# Designing a minibinder against ComFB

The target is competence protein ComFB from Alicyclobacillus, or possibly one domain of it. The site is a mostly helical surface where nonpolar side chains lie among charged and polar ones.

Target sequence: MLVNVTELLVRHAMSEMEWRRRLPCDCEQCRDDVMALALNQLSPRYVSTDRGEAYVKAQYMNSQLQMDIVRELAVSLQRVANNPRHTGS

Starting minibinder, 73 residues: SNPGNGSPEEKAELAKAFGGIEDMVRFLVRHFRKRGFSPEEIRQQMRQNAAYAVDPEEFLRIAERLIRELENQ

Predicted complex (target, then binder):
Amino acid sequence: MLVNVTELLVRHAMSEMEWRRRLPCDCEQCRDDVMALALNQLSPRYVSTDRGEAYVKAQYMNSQLQMDIVRELAVSLQRVANNPRHTGS
Amino acid sequence: SNPGNGSPEEKAELAKAFGGIEDMVRFLVRHFRKRGFSPEEIRQQMRQNAAYAVDPEEFLRIAERLIRELENQ
């Protein structure tokens, strides 16, 4: 199966409470809005899962990729918080 | 490679997103720790990424303080 490693790492980061508590609303749509903004600013990294498992695991230790993800998630979270989809909780 | 090639505006925006440089550095140290980086590995990564901050010396000073806290746990 073909996967985008950048998307996997972003989804994993967004599953952590440190990111989710920064959302204006912890709903799937707000999470998807943030991830879409961030992923559109990040480079995709495609691999096949059969040969890419070790590569994917190694990318969790890739500090430059992790820093890029942190940067784009933080900026994207701020943009969603400034223009929320929902007017209430 | 040239980590830290962000513009000054991009660097300031990043720190603002966390609420300031201390909160940004704390987040990063914790982020790398959760991914299995040892304190020495985190120290190296903070040095490589200090150029992403408007004030790299302050970035590294905060990082060293927080990494020492990890070493004392």
């Amino acid at each position: 199966m073909l996967v985008n490693v950048t998307e996997l790492l972003v989804r994993h980061a967004m599953s952590e409470m440190e990111w989710r508590r920064r959302l204006p609303c912890d709903c799937e749509q707000c999470r998807d809005d943030v991830m879409a903004l961030a992923l559109n600013q990040l480079s995709p990294r495609y691999v096949s899962t059969d040969r890419g498992e070790a590569y994917v695991k190694a990318q969790y230790m890739n500090s430059q990729l992790q820093m890029d993800i942190v940067r784009e998630l933080a900026v994207s979270l701020q943009r969603v918080a400034n223009n929320p989809r929902h007017t209430g909780s | 490679s040239n980590p830290g090639n962000g513009s000054p505006e991009e660097k300031a925006e990043l720190a603002k997103a966390f609420g300031g440089i201390e909160d940004m550095v704390r987040f990063l140290v914790r982020h790398f720790r959760k991914r299995g980086f040892s304190p020495e590995e985190i120290r190296q990564q903070m040095r490589q990424n200090a150029a992403y901050a408007v004030d790299p010396e302050e970035f590294l000073r905060i990082a060293e303080r927080l990494i020492r806290e990890l070493e004392n746990q």

Nothing here is measured experimentally: all structures and binding effects are computational predictions.

At the start, the binder's first helix rests on target W19, V70, R71 and A74. Its second spans target E16 to R22 and S63 to V70, and its third meets target S63 and M67. Each variant makes swaps in the working design, the best binder so far, and is compared with it.

## L14→Y

L14→Y makes the modelled interaction much weaker. The first-helix leucine lies against target R71, whereas the tyrosine variant cannot be placed reliably. A large ring with a hydroxyl may fit this spot poorly.

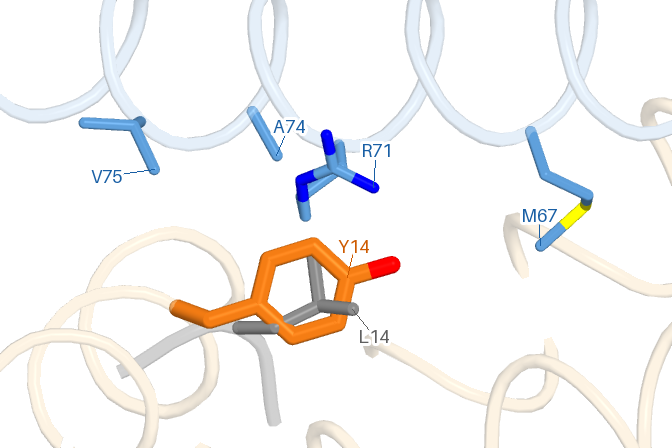
L14→Y, with the old side chain gray, the new one orange, and target M67, R71, A74 and V75 blue. Dashes in these pictures mark polar contacts in a single prediction; the description keeps to bonds found in a majority of the models.

## R30→P and R35→H

Together, R30→P and R35→H sharply reduce predicted binding. These second-helix arginines form salt bridges with target E18 and E16 respectively, and binder R35 hydrogen-bonds to target Q66. The new contacts are uncertain, but lost positive charge and a helix-disrupting proline are both plausible causes.

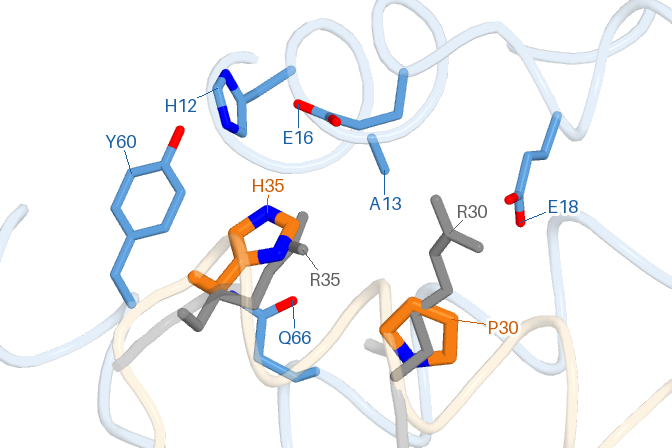
R35→H and R30→P near target H12, E16, E18 and Q66.

## K16→E

K16→E is expected to hurt binding. The first-helix lysine only grazes target Q78, and the glutamate variant has no dependable placement, so the contacts do not explain the loss.

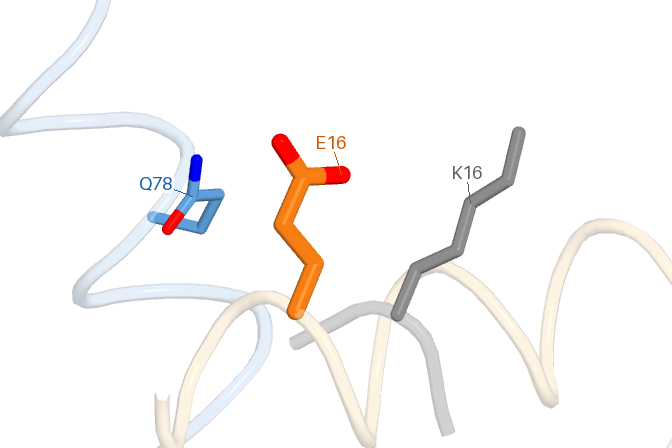
K16→E beside target Q78.

## Q45→R

Predicted binding falls steeply with Q45→R. The third-helix glutamine touches and hydrogen-bonds to target S63. Arginine leaves the binding geometry unresolved; its length and charge may be awkward beside a small, neutral serine.

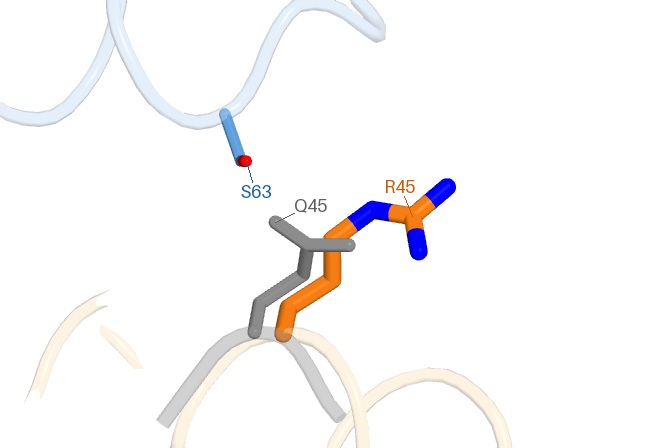
Q45→R beside target S63, overlaid on the earlier pose.

## L28→I, R35→K and N49→R

The modelled interaction gets far weaker with L28→I, R35→K and N49→R. Originally, binder L28 covers target M67 and V70, binder N49 meets that same methionine, and binder R35 bonds to target E16 and Q66. No trustworthy complex emerges, and the effects of altered branching, shorter reach and added charge cannot be separated.

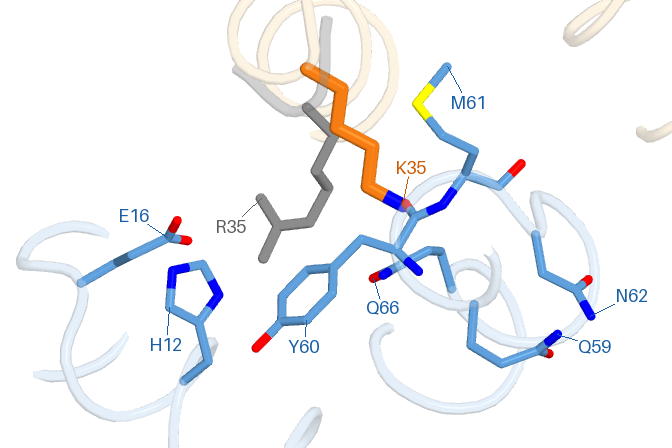
R35→K near target E16 and Q66, overlaid on the earlier pose.

## E13→I, A17→V and F27→V

E13→I, A17→V and F27→V are expected to hurt considerably. Binder E13 skims target V75 and Q78, binder A17 sits on target A74, and binder F27 spreads across target E18, W19, R22 and V70. The new arrangement is unclear. Losing the ring could cost packing, and all three replacements are beta-branched, which helices tend to disfavor.

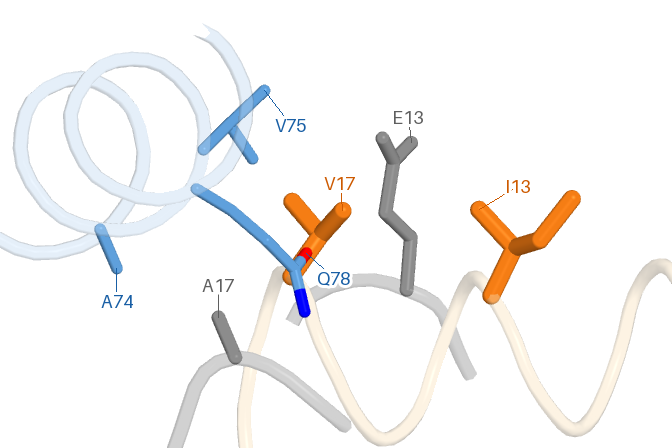
A17→V and E13→I near target A74, V75 and Q78, overlaid on the earlier pose.

## K34→R and Q45→L

K34→R and Q45→L improve predicted binding. On the second helix, lysine scarcely reaches target E16 and E18, while arginine forms salt bridges with both, probably helped by its broad charged tip. Leucine gives up the hydrogen bond to target S63 but stays against it, and binder F32 gains contact with target Q66. Neither swap can take sole credit, and both enter the working design.

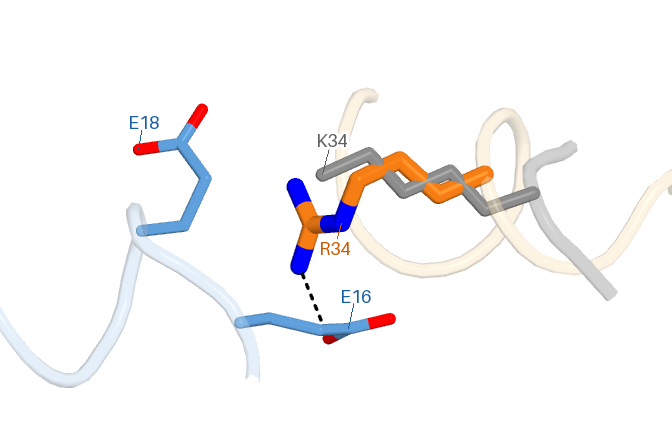
K34→R with target E16 and E18.

## F37→Y

With F37→Y, the modelled interaction gets stronger. Either ring at this loop position rests on target M61 and S63, but tyrosine adds a hydrogen bond to the methionine's backbone. Gaining that bond while preserving the packing likely explains the benefit. The swap is carried forward.

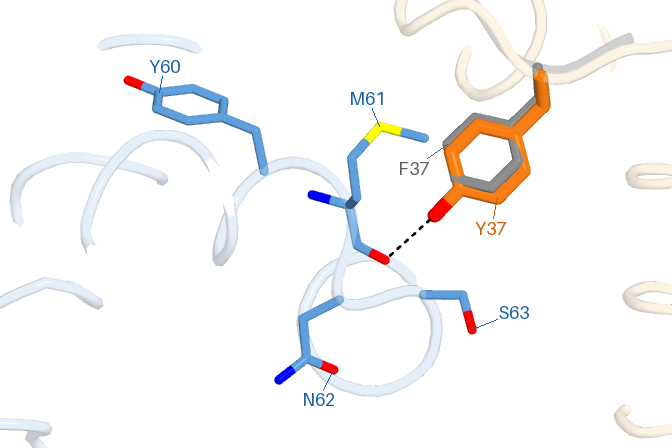
F37→Y alongside target Y60, M61, N62 and S63.

## H31→R, F32→Y and N49→M

Predicted binding is greatly reduced by H31→R, F32→Y and N49→M. Binder H31 hydrogen-bonds to target Q66 and touches target V70, while binder F32 and N49 between them cover target S63, Q66 and M67. Three larger side chains might crowd this target helix, though the variant's position is too uncertain to tell.

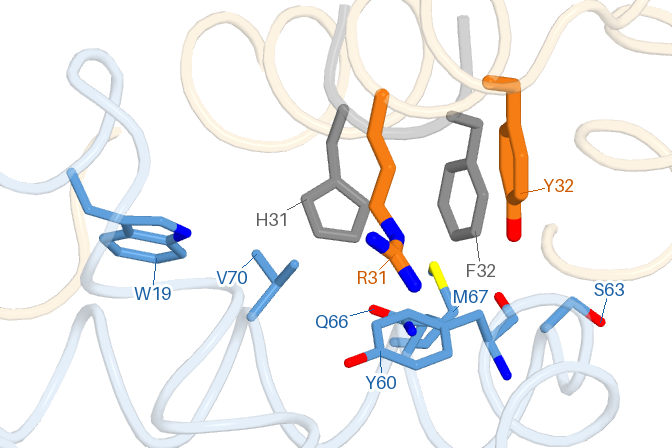
F32→Y and H31→R near target S63, Q66, M67 and V70, overlaid on the earlier pose.

## L14→M

L14→M is expected to hurt substantially. Like leucine, the more flexible methionine lies against target R71. Binder F18 also gains contact with target R22, and binder Y52 a hydrogen bond to target Q64, so the contacts leave this result unexplained.

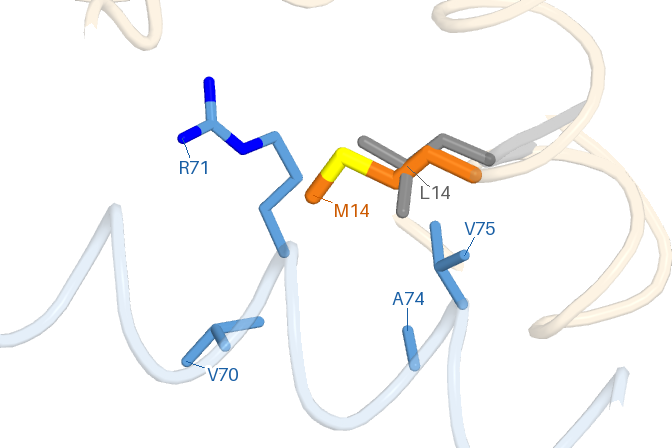
L14→M among target V70, R71, A74 and V75.

## N5→P and N49→M

Pairing N5→P with N49→M weakens the modelled interaction markedly. Binder N5, in the opening loop, has no lasting target contact, while third-helix N49 touches target M67. The variant lacks a credible bound arrangement, and this pair alone cannot show which swap is responsible.

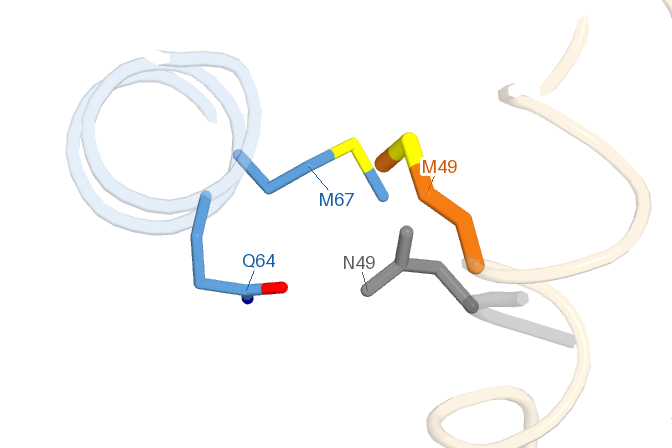
N49→M near target Q64 and M67, overlaid on the earlier pose.

## P3→N, F32→Y and N49→M

P3→N, F32→Y and N49→M strongly reduce predicted binding. Binder P3 brushes target R71, and binder F32 and N49 both lean on target M67. Their replacements cannot be located reliably. N49→M recurs in these losses, which makes it a suspect without isolating it.

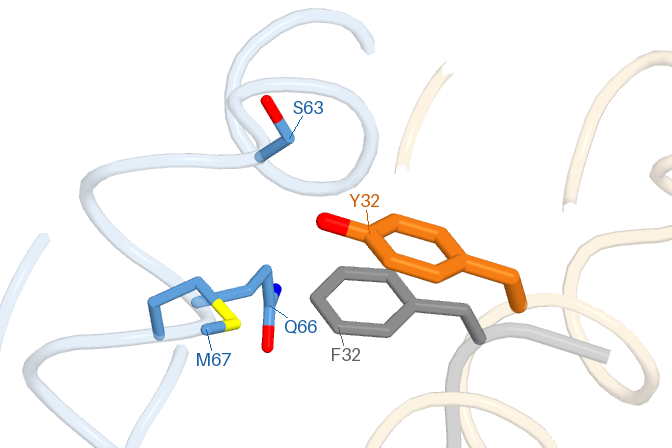
F32→Y near target S63, Q66 and M67, overlaid on the earlier pose.

## H31→Q

H31→Q alone leaves the modelled interaction much weaker. The second-helix histidine combines a hydrogen bond to target Q66 with packing against target V70. Glutamine can also hydrogen-bond, yet gives no well-defined complex, suggesting that the compact ring matters.

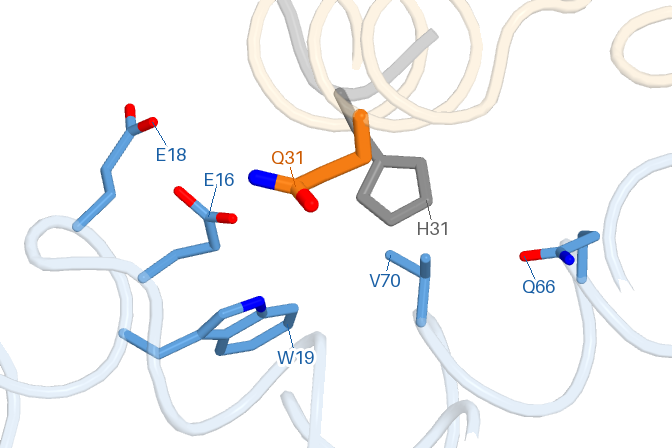
H31→Q among target E16, E18, W19, Q66 and V70.

## F27→M, R34→D and L45→Y

Combining F27→M, R34→D and L45→Y is expected to hurt badly. The swaps remove the ring lying on target W19 and R22, reverse the charge paired with target E16, and add bulk beside target S63. The resulting contacts are unknown, so repulsion between acidic side chains is just one possible cause.

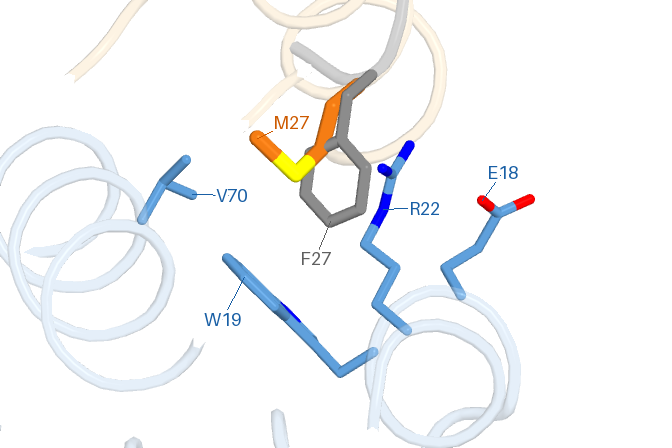
F27→M near target E18, W19, R22 and V70, overlaid on the earlier pose.

## L28→Q

Predicted binding drops sharply with L28→Q. The second-helix leucine nestles against target M67 and V70, both nonpolar. The variant has no convincing placement, plausibly because a polar amide is costly to bury there.

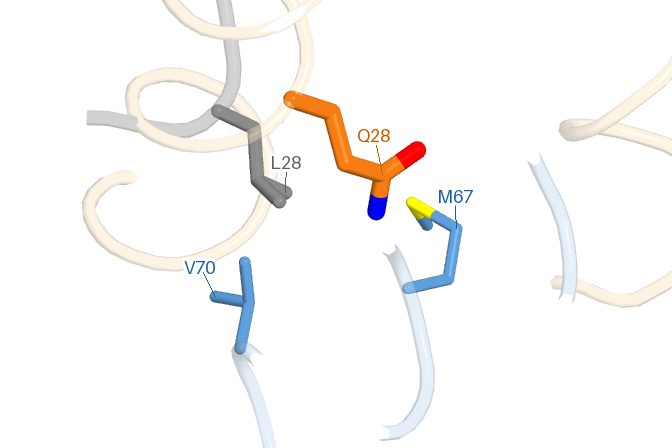
L28→Q against target M67 and V70, overlaid on the earlier pose.

## R30→W

R30→W makes the modelled interaction far weaker. In the working design this arginine only brushes target E18, and tryptophan finds no consistent partner. Losing positive charge near an acidic patch may matter, but direct contacts explain little.

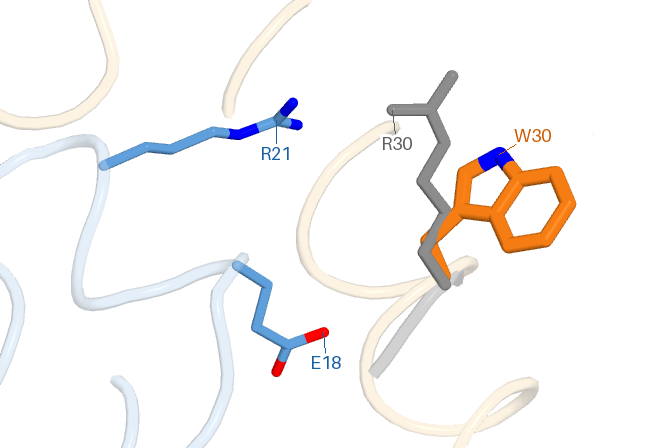
R30→W with target E18 and R21.

## L14→F, R30→H and R35→W

Predicted binding is reduced with L14→F, R30→H and R35→W. Phenylalanine extends the contact with target R71 to target V70 and A74, while histidine has no stable partner. Tryptophan covers target L9, H12, A13 and Q66, but trades the salt bridge with target E16 for a hydrogen bond.

Elsewhere, binder E13 gains a salt bridge to target R79, while binder F32 and Y37 lose their packing against target S63. The added contacts apparently do not repay what is lost.

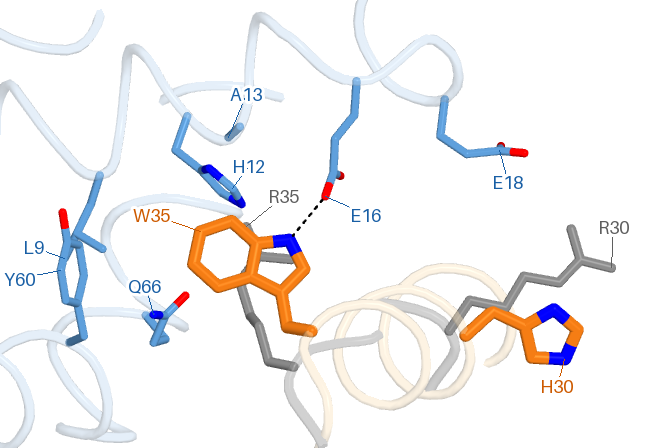
R35→W and R30→H near target L9, H12, A13, E16, E18 and Q66.

## P3→N, N5→P and F32→Y

P3→N, N5→P and F32→Y are together expected to help. Where binder P3 merely grazes target R71, asparagine hydrogen-bonds to the backbone of target Q41 and touches target D68. Binder position 5, previously unengaged, makes a backbone hydrogen bond to target R71, perhaps because proline steadies the loop. Binder Y32 gives up the phenylalanine's packing and only skims target Q66.

Binder H31 switches its hydrogen bond from target Q66 to target E18, and binder Y37 loses its bond to target M61. All three swaps are kept, with their individual contributions unresolved.

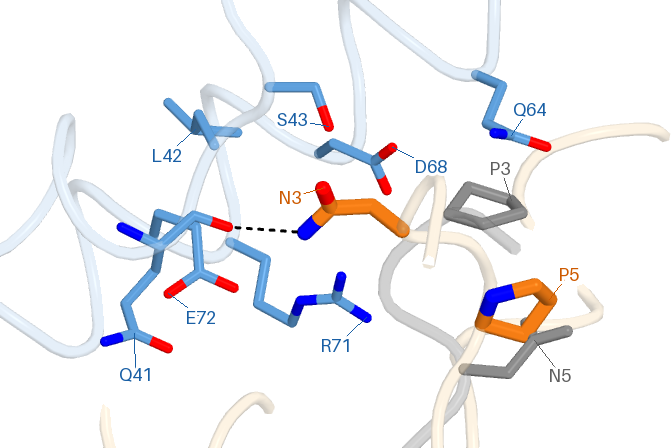
P3→N and N5→P near target Q41, D68 and R71.

## G4→N and N49→M

G4→N with N49→M greatly weakens the modelled interaction. The loop glycine's backbone hydrogen-bonds to target D68 and R71, and binder N49 meets target M67. The variant's binding mode is uncertain. The loop may need glycine's freedom to bend, but N49→M could equally account for the loss.

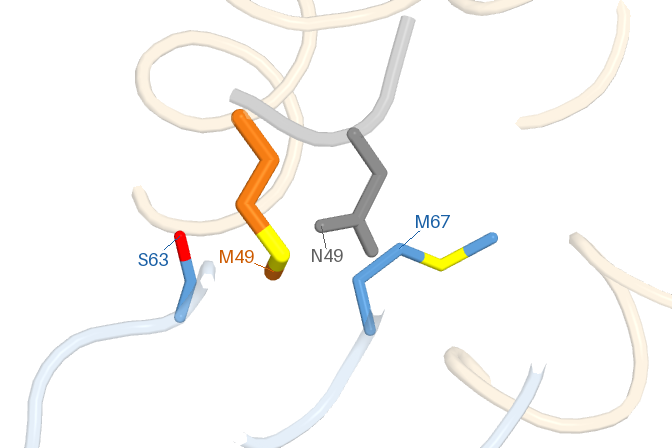
N49→M near target S63 and M67, overlaid on the earlier pose.

## The resulting design

The best design overall carries P3→N, N5→P, F32→Y, K34→R, F37→Y and Q45→L. Its predicted binding is much improved over the start, and its interface is modelled with confidence.

Final sequence: SNNGPGSPEEKAELAKAFGGIEDMVRFLVRHYRRRGYSPEEIRQLMRQNAAYAVDPEEFLRIAERLIRELENQ

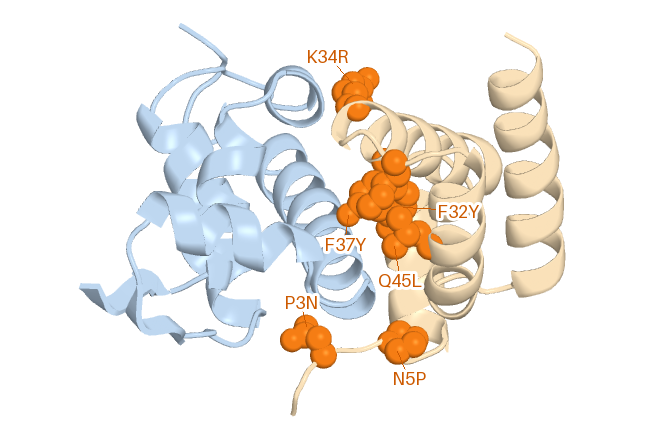
The final complex, with the target pale blue, the binder pale orange, and side chains that differ from the start as orange spheres.

## What ComFB wants from a binder

The predictions favor a nonpolar center, with binder L14, A17, F18, F27 and L28 covering target W19, M67, V70, A74 and the neighboring arginines. Single swaps support keeping leucine at binder positions 14 and 28, arginine at 30 and histidine at 31. They also favor tyrosine at 37, although its hydrogen bond does not persist.

Combined swaps suggest arginines at binder positions 34 and 35 facing target E16 and E18, leucine at binder position 45 beside target S63, and a binder N3–G4–P5 loop that hydrogen-bonds to target Q41, D68 and R71.

The predictions argue against a polar side chain at binder position 28, glutamate at 16, arginine at 45, and removing positive charge near the target's acidic patch. Binder N49 is best retained, since every variant replacing it loses much predicted binding, though none changes it alone.